The target is a TOBE domain-containing protein from an unclassified Zunongwangia.

Target sequence: MNTLKGEISAIHSSGSLSMLSILVKGLQLKVIVVETPETASYLRTGKEINLLFKETEVILACGPFSAISIENRIPGTIIKILQGELLSEIKISTLQGEITAVIANTAIEELQLSKNTEVIVMVKSNEIMLSE

Starting nanobody, numbered sequentially along the chain: DVQLQASGGGSVQAGGSLRLSCVASQNISINDDMGWYRQVPGSQRERVALIQAEYTDYAGSVEGRFTISRDNAKNSIYLQMNNLKPEDSAVYYCRAFLGQFYWGQGTQVTVSS

Modelled complex:
Amino acid sequence: MNTLKGEISAIHSSGSLSMLSILVKGLQLKVIVVETPETASYLRTGKEINLLFKETEVILACGPFSAISIENRIPGTIIKILQGELLSEIKISTLQGEITAVIANTAIEELQLSKNTEVIVMVKSNEIMLSE
Amino acid sequence: DVQLQASGGGSVQAGGSLRLSCVASQNISINDDMGWYRQVPGSQRERVALIQAEYTDYAGSVEGRFTISRDNAKNSIYLQMNNLKPEDSAVYYCRAFLGQFYWGQGTQVTVSS
Repeated sequence: MNTLKGEISAIHSSGSLSMLSILVKGLQLKVIVVETPETASYLRTGKEINLLFKETEVILACGPFSAISIENRIPGTIIKILQGELLSEIKISTLQGEITAVIANTAIEELQLSKNTEVIVMVKSNEIMLSE
Repeated sequence: DVQLQASGGGSVQAGGSLRLSCVASQNISINDDMGWYRQVPGSQRERVALIQAEYTDYAGSVEGRFTISRDNAKNSIYLQMNNLKPEDSAVYYCRAFLGQFYWGQGTQVTVSS
């Protein structure tokens, strides 16, 4: 489980959903929750909050791409690859903290990922959980 | 397409100082992740310093000697390099992250013993 610490900077609610903007060391991340300020007291601007997301929900990109629908994009450098049989654990250093990704070995080979590769950490806004 | 122009490289004796500059062709905001990297022939490109808003990060080998800074009015970032060592010799590249990576052309730094 990856954990980043941030502060809620904006809340936009519609129906039972809220889109949060969370500031993590200068970077705005987007999180969608099925809660509103009326139903959850922690949903307030200025609230310090932990962002949690699974290593298996991290997408890595490198090189140019045309367009992609993932809003959360964190630049980082691969510092370690722990090779498994089908999946590998990749440690990525970012300004926001160390992030771990679990990536299929075939994708690592296709993208030519190695130590010191510059990557973009991507995670969907609905795959991020919040913890007080 | 973002273009980055790096300058300020040169030759200096060990213990000397240099200041690198990087100018972006587009407006950069305080929240954009900017940085300096370096590469010695035959080695991988190495991260040197990053800046995003007031947050900075340095490679351990340069911490205390190098300072990254930003001037948004001039669309620029800088790397002040003090107490230079021969192992700091490399081609230095600036990089912008604006949803994707954009790399400048390098500027050579050569430190003689």

All structures and binding outcomes here are computed predictions, and none has been measured in an experiment.

## Mutant 1

Q: The binder's CDR3 takes three substitutions: arginine 95 to serine, phenylalanine 97 to leucine and phenylalanine 101 to valine. Arg95 grazes target Pro75 and Glu118, Phe97 rests against target Arg73, Pro75 and Ile120, and Phe101 covers target Pro75, Glu118, Val119 and Ile120. What happens?

A: The mutant comes out far behind the starting design in the prediction, with no reliable placement on the target. Shrinking both aromatic side chains probably hollows out the interface, though no substitution is isolated. The starting design remains the parent sequence, the best so far and the basis for the next mutant.

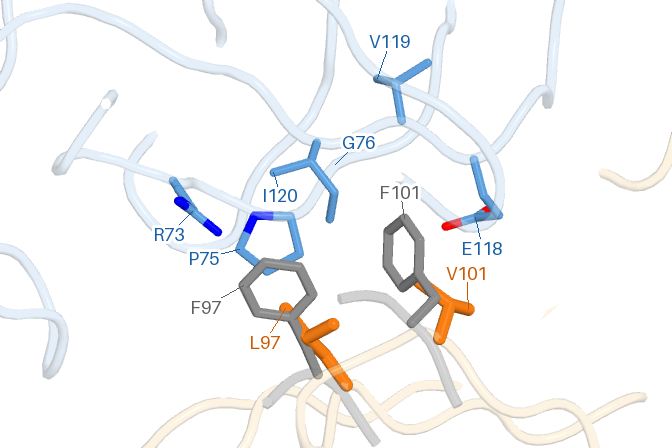
Binder phenylalanine 101 to valine and phenylalanine 97 to leucine near target Arg73, Pro75, Glu118 and Ile120, with old side chains gray, new ones orange and target residues blue. The close-ups each come from a single predicted structure, whose polar contacts are dashed; some don't hold up in repeat predictions, and the text doesn't count them.

## Mutant 2

Q: Binder Tyr55 lies against target Lys25, and its CDR2 neighbor Asp57 brushes target Leu95. What follows from tyrosine 55 to glutamate, aspartate 57 to tryptophan and phenylalanine 97 to leucine?

A: This is expected to be a much weaker binder, so the parent sequence stays. No convincing complex emerges. The substitution at 97, shared with mutant 1, is a suspect.

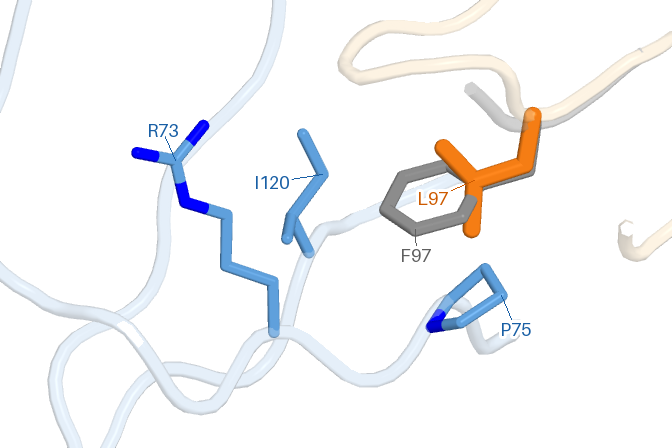
Binder phenylalanine 97 to leucine, overlaid on the parent sequence's pose, beside target Arg73, Pro75 and Ile120.

## Mutant 3

Q: In CDR2, Leu50 leans on target Leu95, which Ile51 only just reaches. How do leucine 50 to arginine, isoleucine 51 to phenylalanine and phenylalanine 97 to aspartate fare?

A: They badly underperform in silico and are dropped. The binding geometry is uncertain, but placing charges at two largely nonpolar contacts is plausibly costly.

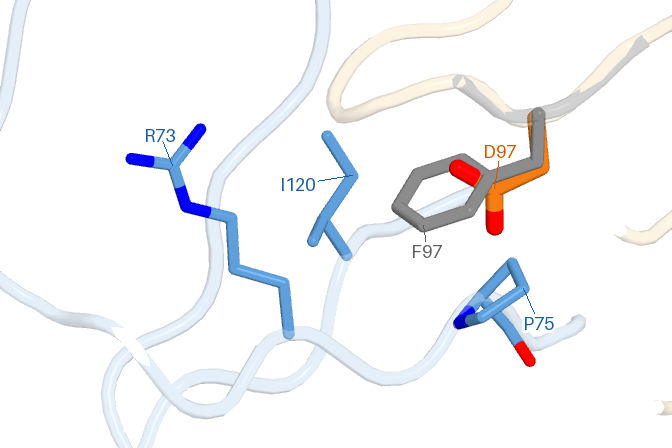
Binder phenylalanine 97 to aspartate, overlaid on the parent sequence's pose, beside target Arg73, Pro75 and Ile120.

## Mutant 4

Q: What does phenylalanine 97 to leucine do alone, replacing the ring that meets target Arg73, Pro75 and Ile120?

A: It is expected to reduce affinity sharply, and the parent sequence stands. The nanobody again lacks a dependable placement, so this substitution could suffice to explain mutants 1 and 2. Leucine is hydrophobic, but probably cannot replace a broad, flat ring against proline and arginine.

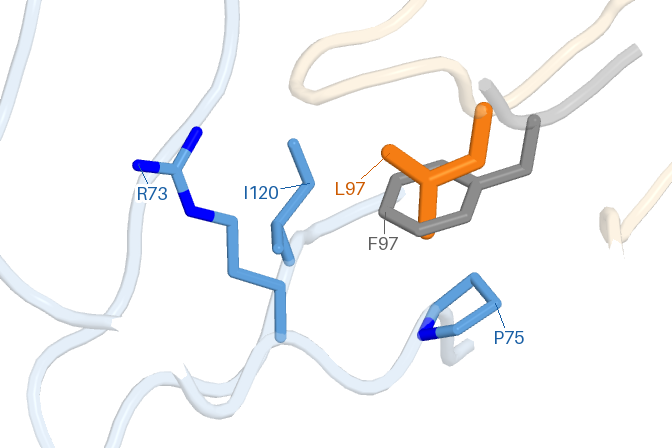
Binder phenylalanine 97 to leucine among target Arg73, Pro75 and Ile120.

## Mutant 5

Q: At the same target patch, what is the effect of phenylalanine 97 to valine?

A: The prediction puts this mutant far behind, with no trustworthy bound structure, and Phe97 stays. Short, branched valine presumably cannot span the surface that the ring covers.

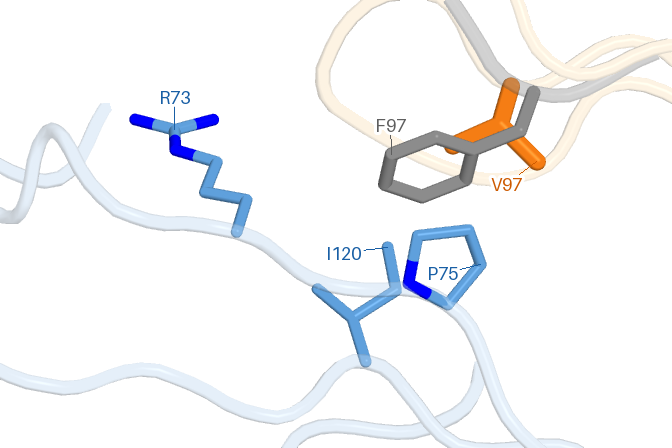
Binder phenylalanine 97 to valine among target Arg73, Pro75 and Ile120.

## Mutant 6

Q: Binder Ala53 in CDR2 skims target Gly26. In CDR3, the Gly99 backbone hydrogen-bonds to target Arg73, while Gln100 rests on target Phe65 and hydrogen-bonds to its backbone. What comes of alanine 53 to glycine, glycine 99 to lysine and glutamine 100 to glutamate?

A: A weaker binder is expected, and none of the three is kept. Gly53 has no lasting contact, Lys99 retains the backbone bond, and Glu100 only grazes target Phe65 and Ile120. Looser contacts or a positive charge near target Arg73 could be responsible.

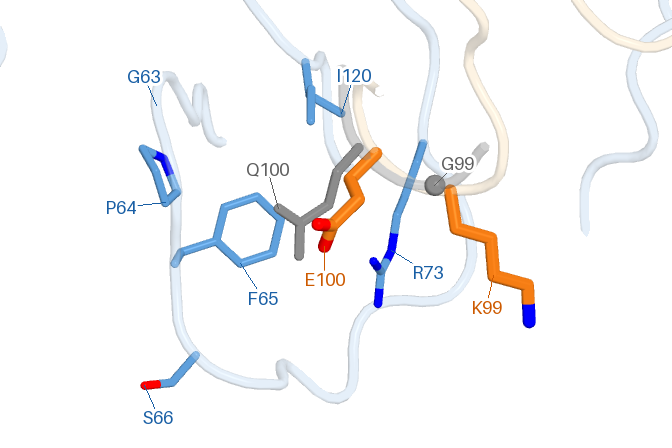
Binder glutamine 100 to glutamate and glycine 99 to lysine near target Phe65, Arg73 and Ile120.

## Mutant 7

Q: The substitutions are tyrosine 55 to tryptophan, aspartate 57 to isoleucine and glycine 99 to methionine. The old residues meet target Lys25, Leu95 (faintly) and Arg73, respectively. How does the mutant compare?

A: It underperforms the parent sequence by a wide margin in silico and is discarded. Added bulk may crowd the interface, but without a reliable complex the contacts cannot identify a cause.

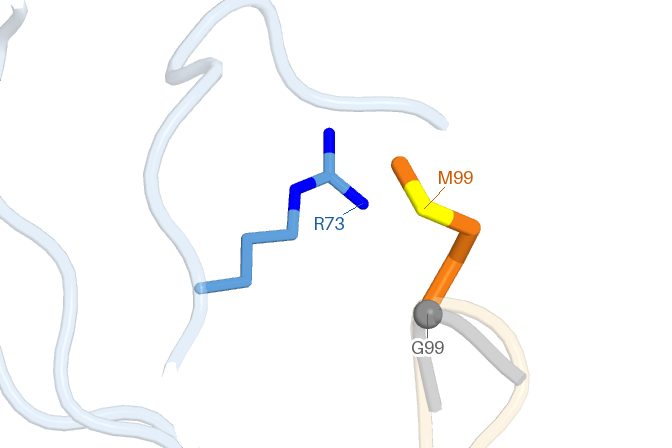
Binder glycine 99 to methionine beside target Arg73.

## Mutant 8

Q: Binder Phe97 and Phe101 share target Pro75 and Ile120, and Gln100 engages target Phe65. What results from phenylalanine 97 to proline, glutamine 100 to glutamate and phenylalanine 101 to tyrosine?

A: The combination is expected to reduce affinity greatly, leaving the parent sequence in place. No clear binding mode is found. Proline removes the ring at 97 and constrains the backbone, a likely cause, although the other substitutions may contribute.

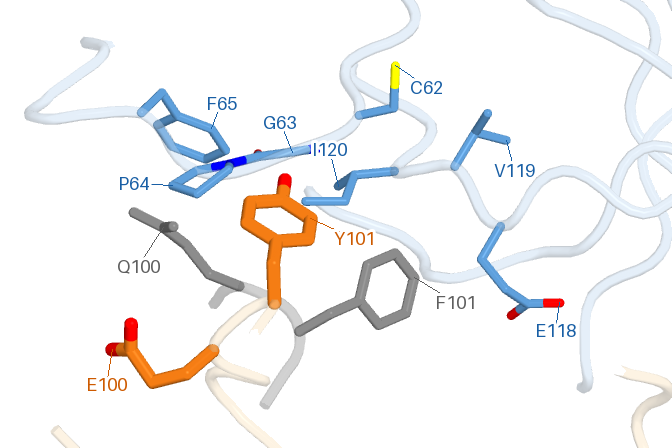
Binder phenylalanine 101 to tyrosine and glutamine 100 to glutamate, overlaid on the parent sequence's pose, near target Phe65, Glu118, Val119 and Ile120.

## Mutant 9

Q: Binder Asp57 makes only glancing contact with target Leu95. What does aspartate 57 to tryptophan do by itself?

A: It comes out ahead in the prediction, and Trp57 enters the parent sequence. Tryptophan still hardly reaches Leu95, but binder framework residue Arg47 gains packing and a hydrogen bond with target Thr77. The benefit may be indirect, or may come from removing a charge beside a hydrophobic side chain.

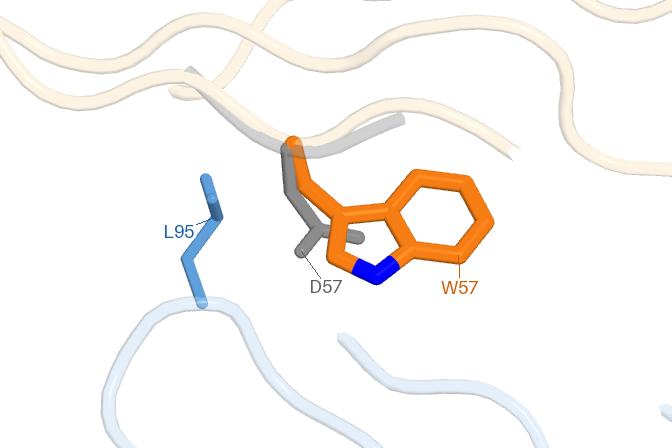
Binder aspartate 57 to tryptophan beside target Leu95.

## Mutant 10

Q: Asp33 in CDR1 sits against target Pro75. How does aspartate 33 to valine fare?

A: This mutant underperforms the new parent sequence in silico and is set aside. Val33 touches target Pro75 and Leu95, and binder Arg95 gains a salt bridge to target Glu118, but binder Arg47 loses its hydrogen bond to target Ser93. That loss may outweigh the added contacts.

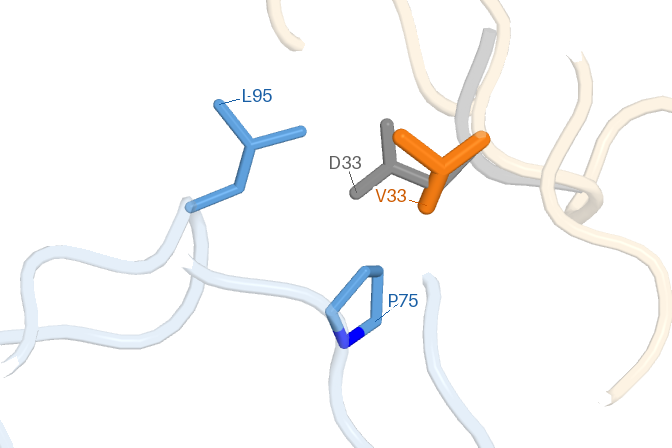
Binder aspartate 33 to valine with target Pro75 and Leu95.

## Mutant 11

Q: At that same contact with target Pro75, what about aspartate 33 to glutamine?

A: The substitution is expected to enhance affinity and is carried forward. Gln33 stays against Pro75, and binder Arg95 forms the salt bridge to target Glu118, while binder Leu50 loses its packing against target Leu95. Valine also removes the charge and gains the bridge, so those changes are not the whole explanation. Glutamine may fit better because it leaves the bond to target Ser93 intact.

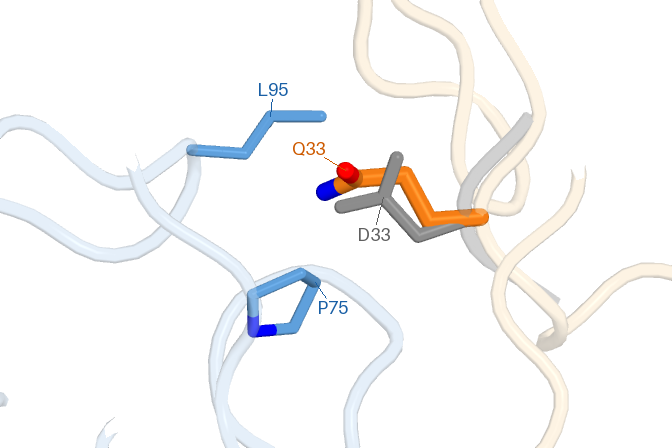
Binder aspartate 33 to glutamine with target Pro75 and Leu95.

## Mutant 12

Q: Asn31 in CDR1 touches target Gly26, binder Tyr55 now lies against target Lys25 and Leu95, and binder Trp57 has no persistent contact. What follows from asparagine 31 to histidine, tyrosine 55 to phenylalanine and tryptophan 57 to leucine?

A: The mutant is expected to be a stronger binder and becomes the parent sequence. His31 hydrogen-bonds to the backbone of target Gly26, Phe55 covers target Lys25 and Gly26, and binder Leu57 and Leu50 both settle against target Leu95. This leucine cluster is a plausible source of the gain, though the three substitutions arrive together.

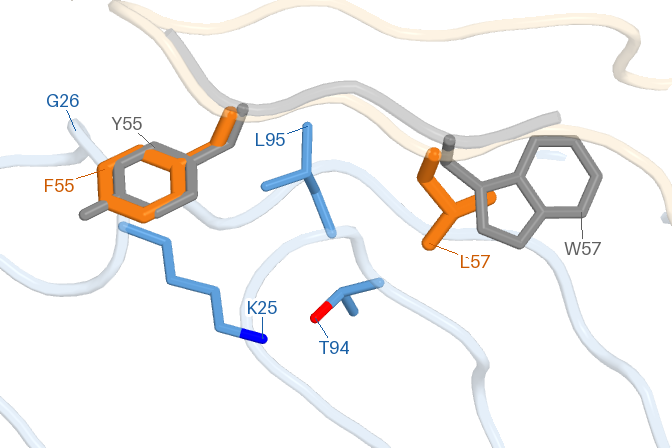
Binder tyrosine 55 to phenylalanine and tryptophan 57 to leucine near target Lys25, Gly26, Thr94 and Leu95.

## Mutant 13

Q: Binder His31 hydrogen-bonds to the backbone of target Gly26. What does the reversal, histidine 31 to asparagine, do?

A: The prediction is about level, and the parent sequence keeps His31. Asn31 merely brushes Gly26, suggesting that the bond adds little and that mutant 12 owes more to position 55, position 57 or both.

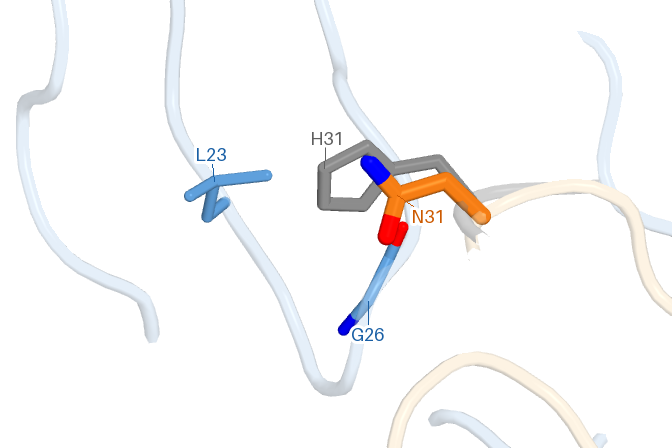
Binder histidine 31 to asparagine near target Leu23 and Gly26.

## Mutant 14

Q: Binder Gly99 hydrogen-bonds through its backbone to target Arg73. What is the effect of glycine 99 to glutamate?

A: Expected affinity hardly changes, so Gly99 stays. Glu99 keeps the bond and adds packing and a salt bridge with Arg73. The cost of immobilizing and desolvating glutamate may cancel those gains.

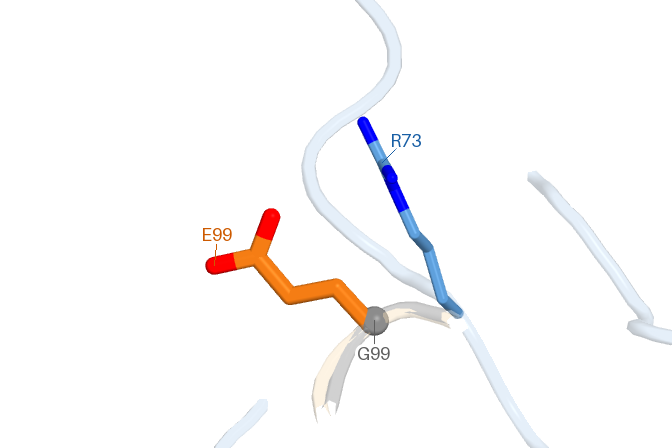
Binder glycine 99 to glutamate beside target Arg73.

## Mutant 15

Q: Binder Gln100 rests on target Phe65 and hydrogen-bonds to its backbone. How does glutamine 100 to glutamate fare alone?

A: It roughly ties with the parent sequence in silico and is not adopted. Glu100 keeps the packing but loses the bond, which therefore seems dispensable. This points toward position 53 or 99 in mutant 6, although the parent sequence there is different.

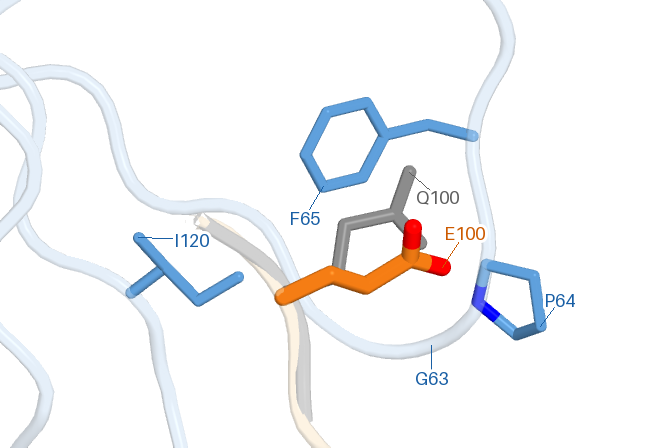
Binder glutamine 100 to glutamate near target Pro64, Phe65 and Ile120.

## What the predictions favor

The best design overall is mutant 12: DVQLQASGGGSVQAGGSLRLSCVASQNISIHDQMGWYRQVPGSQRERVALIQAEFTLYAGSVEGRFTISRDNAKNSIYLQMNNLKPEDSAVYYCRAFLGQFYWGQGTQVTVSS

It differs from the start by His31, Gln33, Phe55 and Leu57, comes out far ahead of it in the prediction, and has a confidently modelled interface.

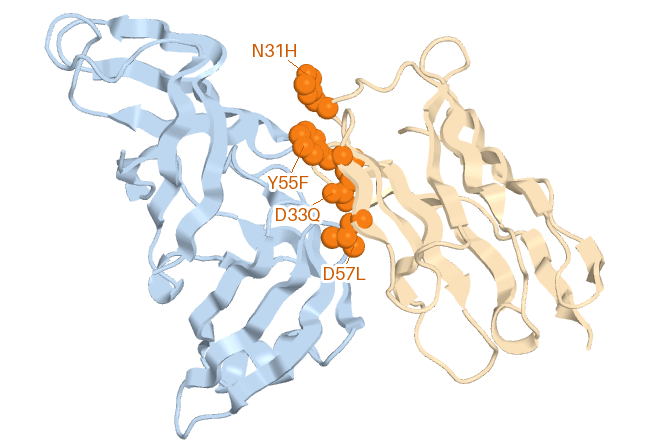
The final complex, with the target pale blue, the binder pale orange and side chains that differ from the start as orange spheres.

Above all, the predictions favor phenylalanine at binder position 97, against target Arg73, Pro75 and Ile120. Binder Phe101 extends this aromatic contact, though it is never changed alone. Nearby, position 33 does better with glutamine than with aspartate or valine. In CDR2, the favored combination is nonpolar: Leu50 and Leu57 against target Leu95, and Phe55 over target Lys25 and Gly26.

Polar contacts complete the modelled interface. Binder Tyr37, Gln44, Arg47 and Gln52 hydrogen-bond to target Glu118, Lys115, Ser93 and Gln96, respectively, and binder Trp103 lies against target Glu118. None of these binder positions is varied, so their individual worth is untested.

The predictions argue against losing the ring at 97 or keeping aspartate at 57. They give little reward for extra hydrogen bonds or salt bridges at 31, 99 and 100, so an added contact alone is no reason to expect a stronger binder.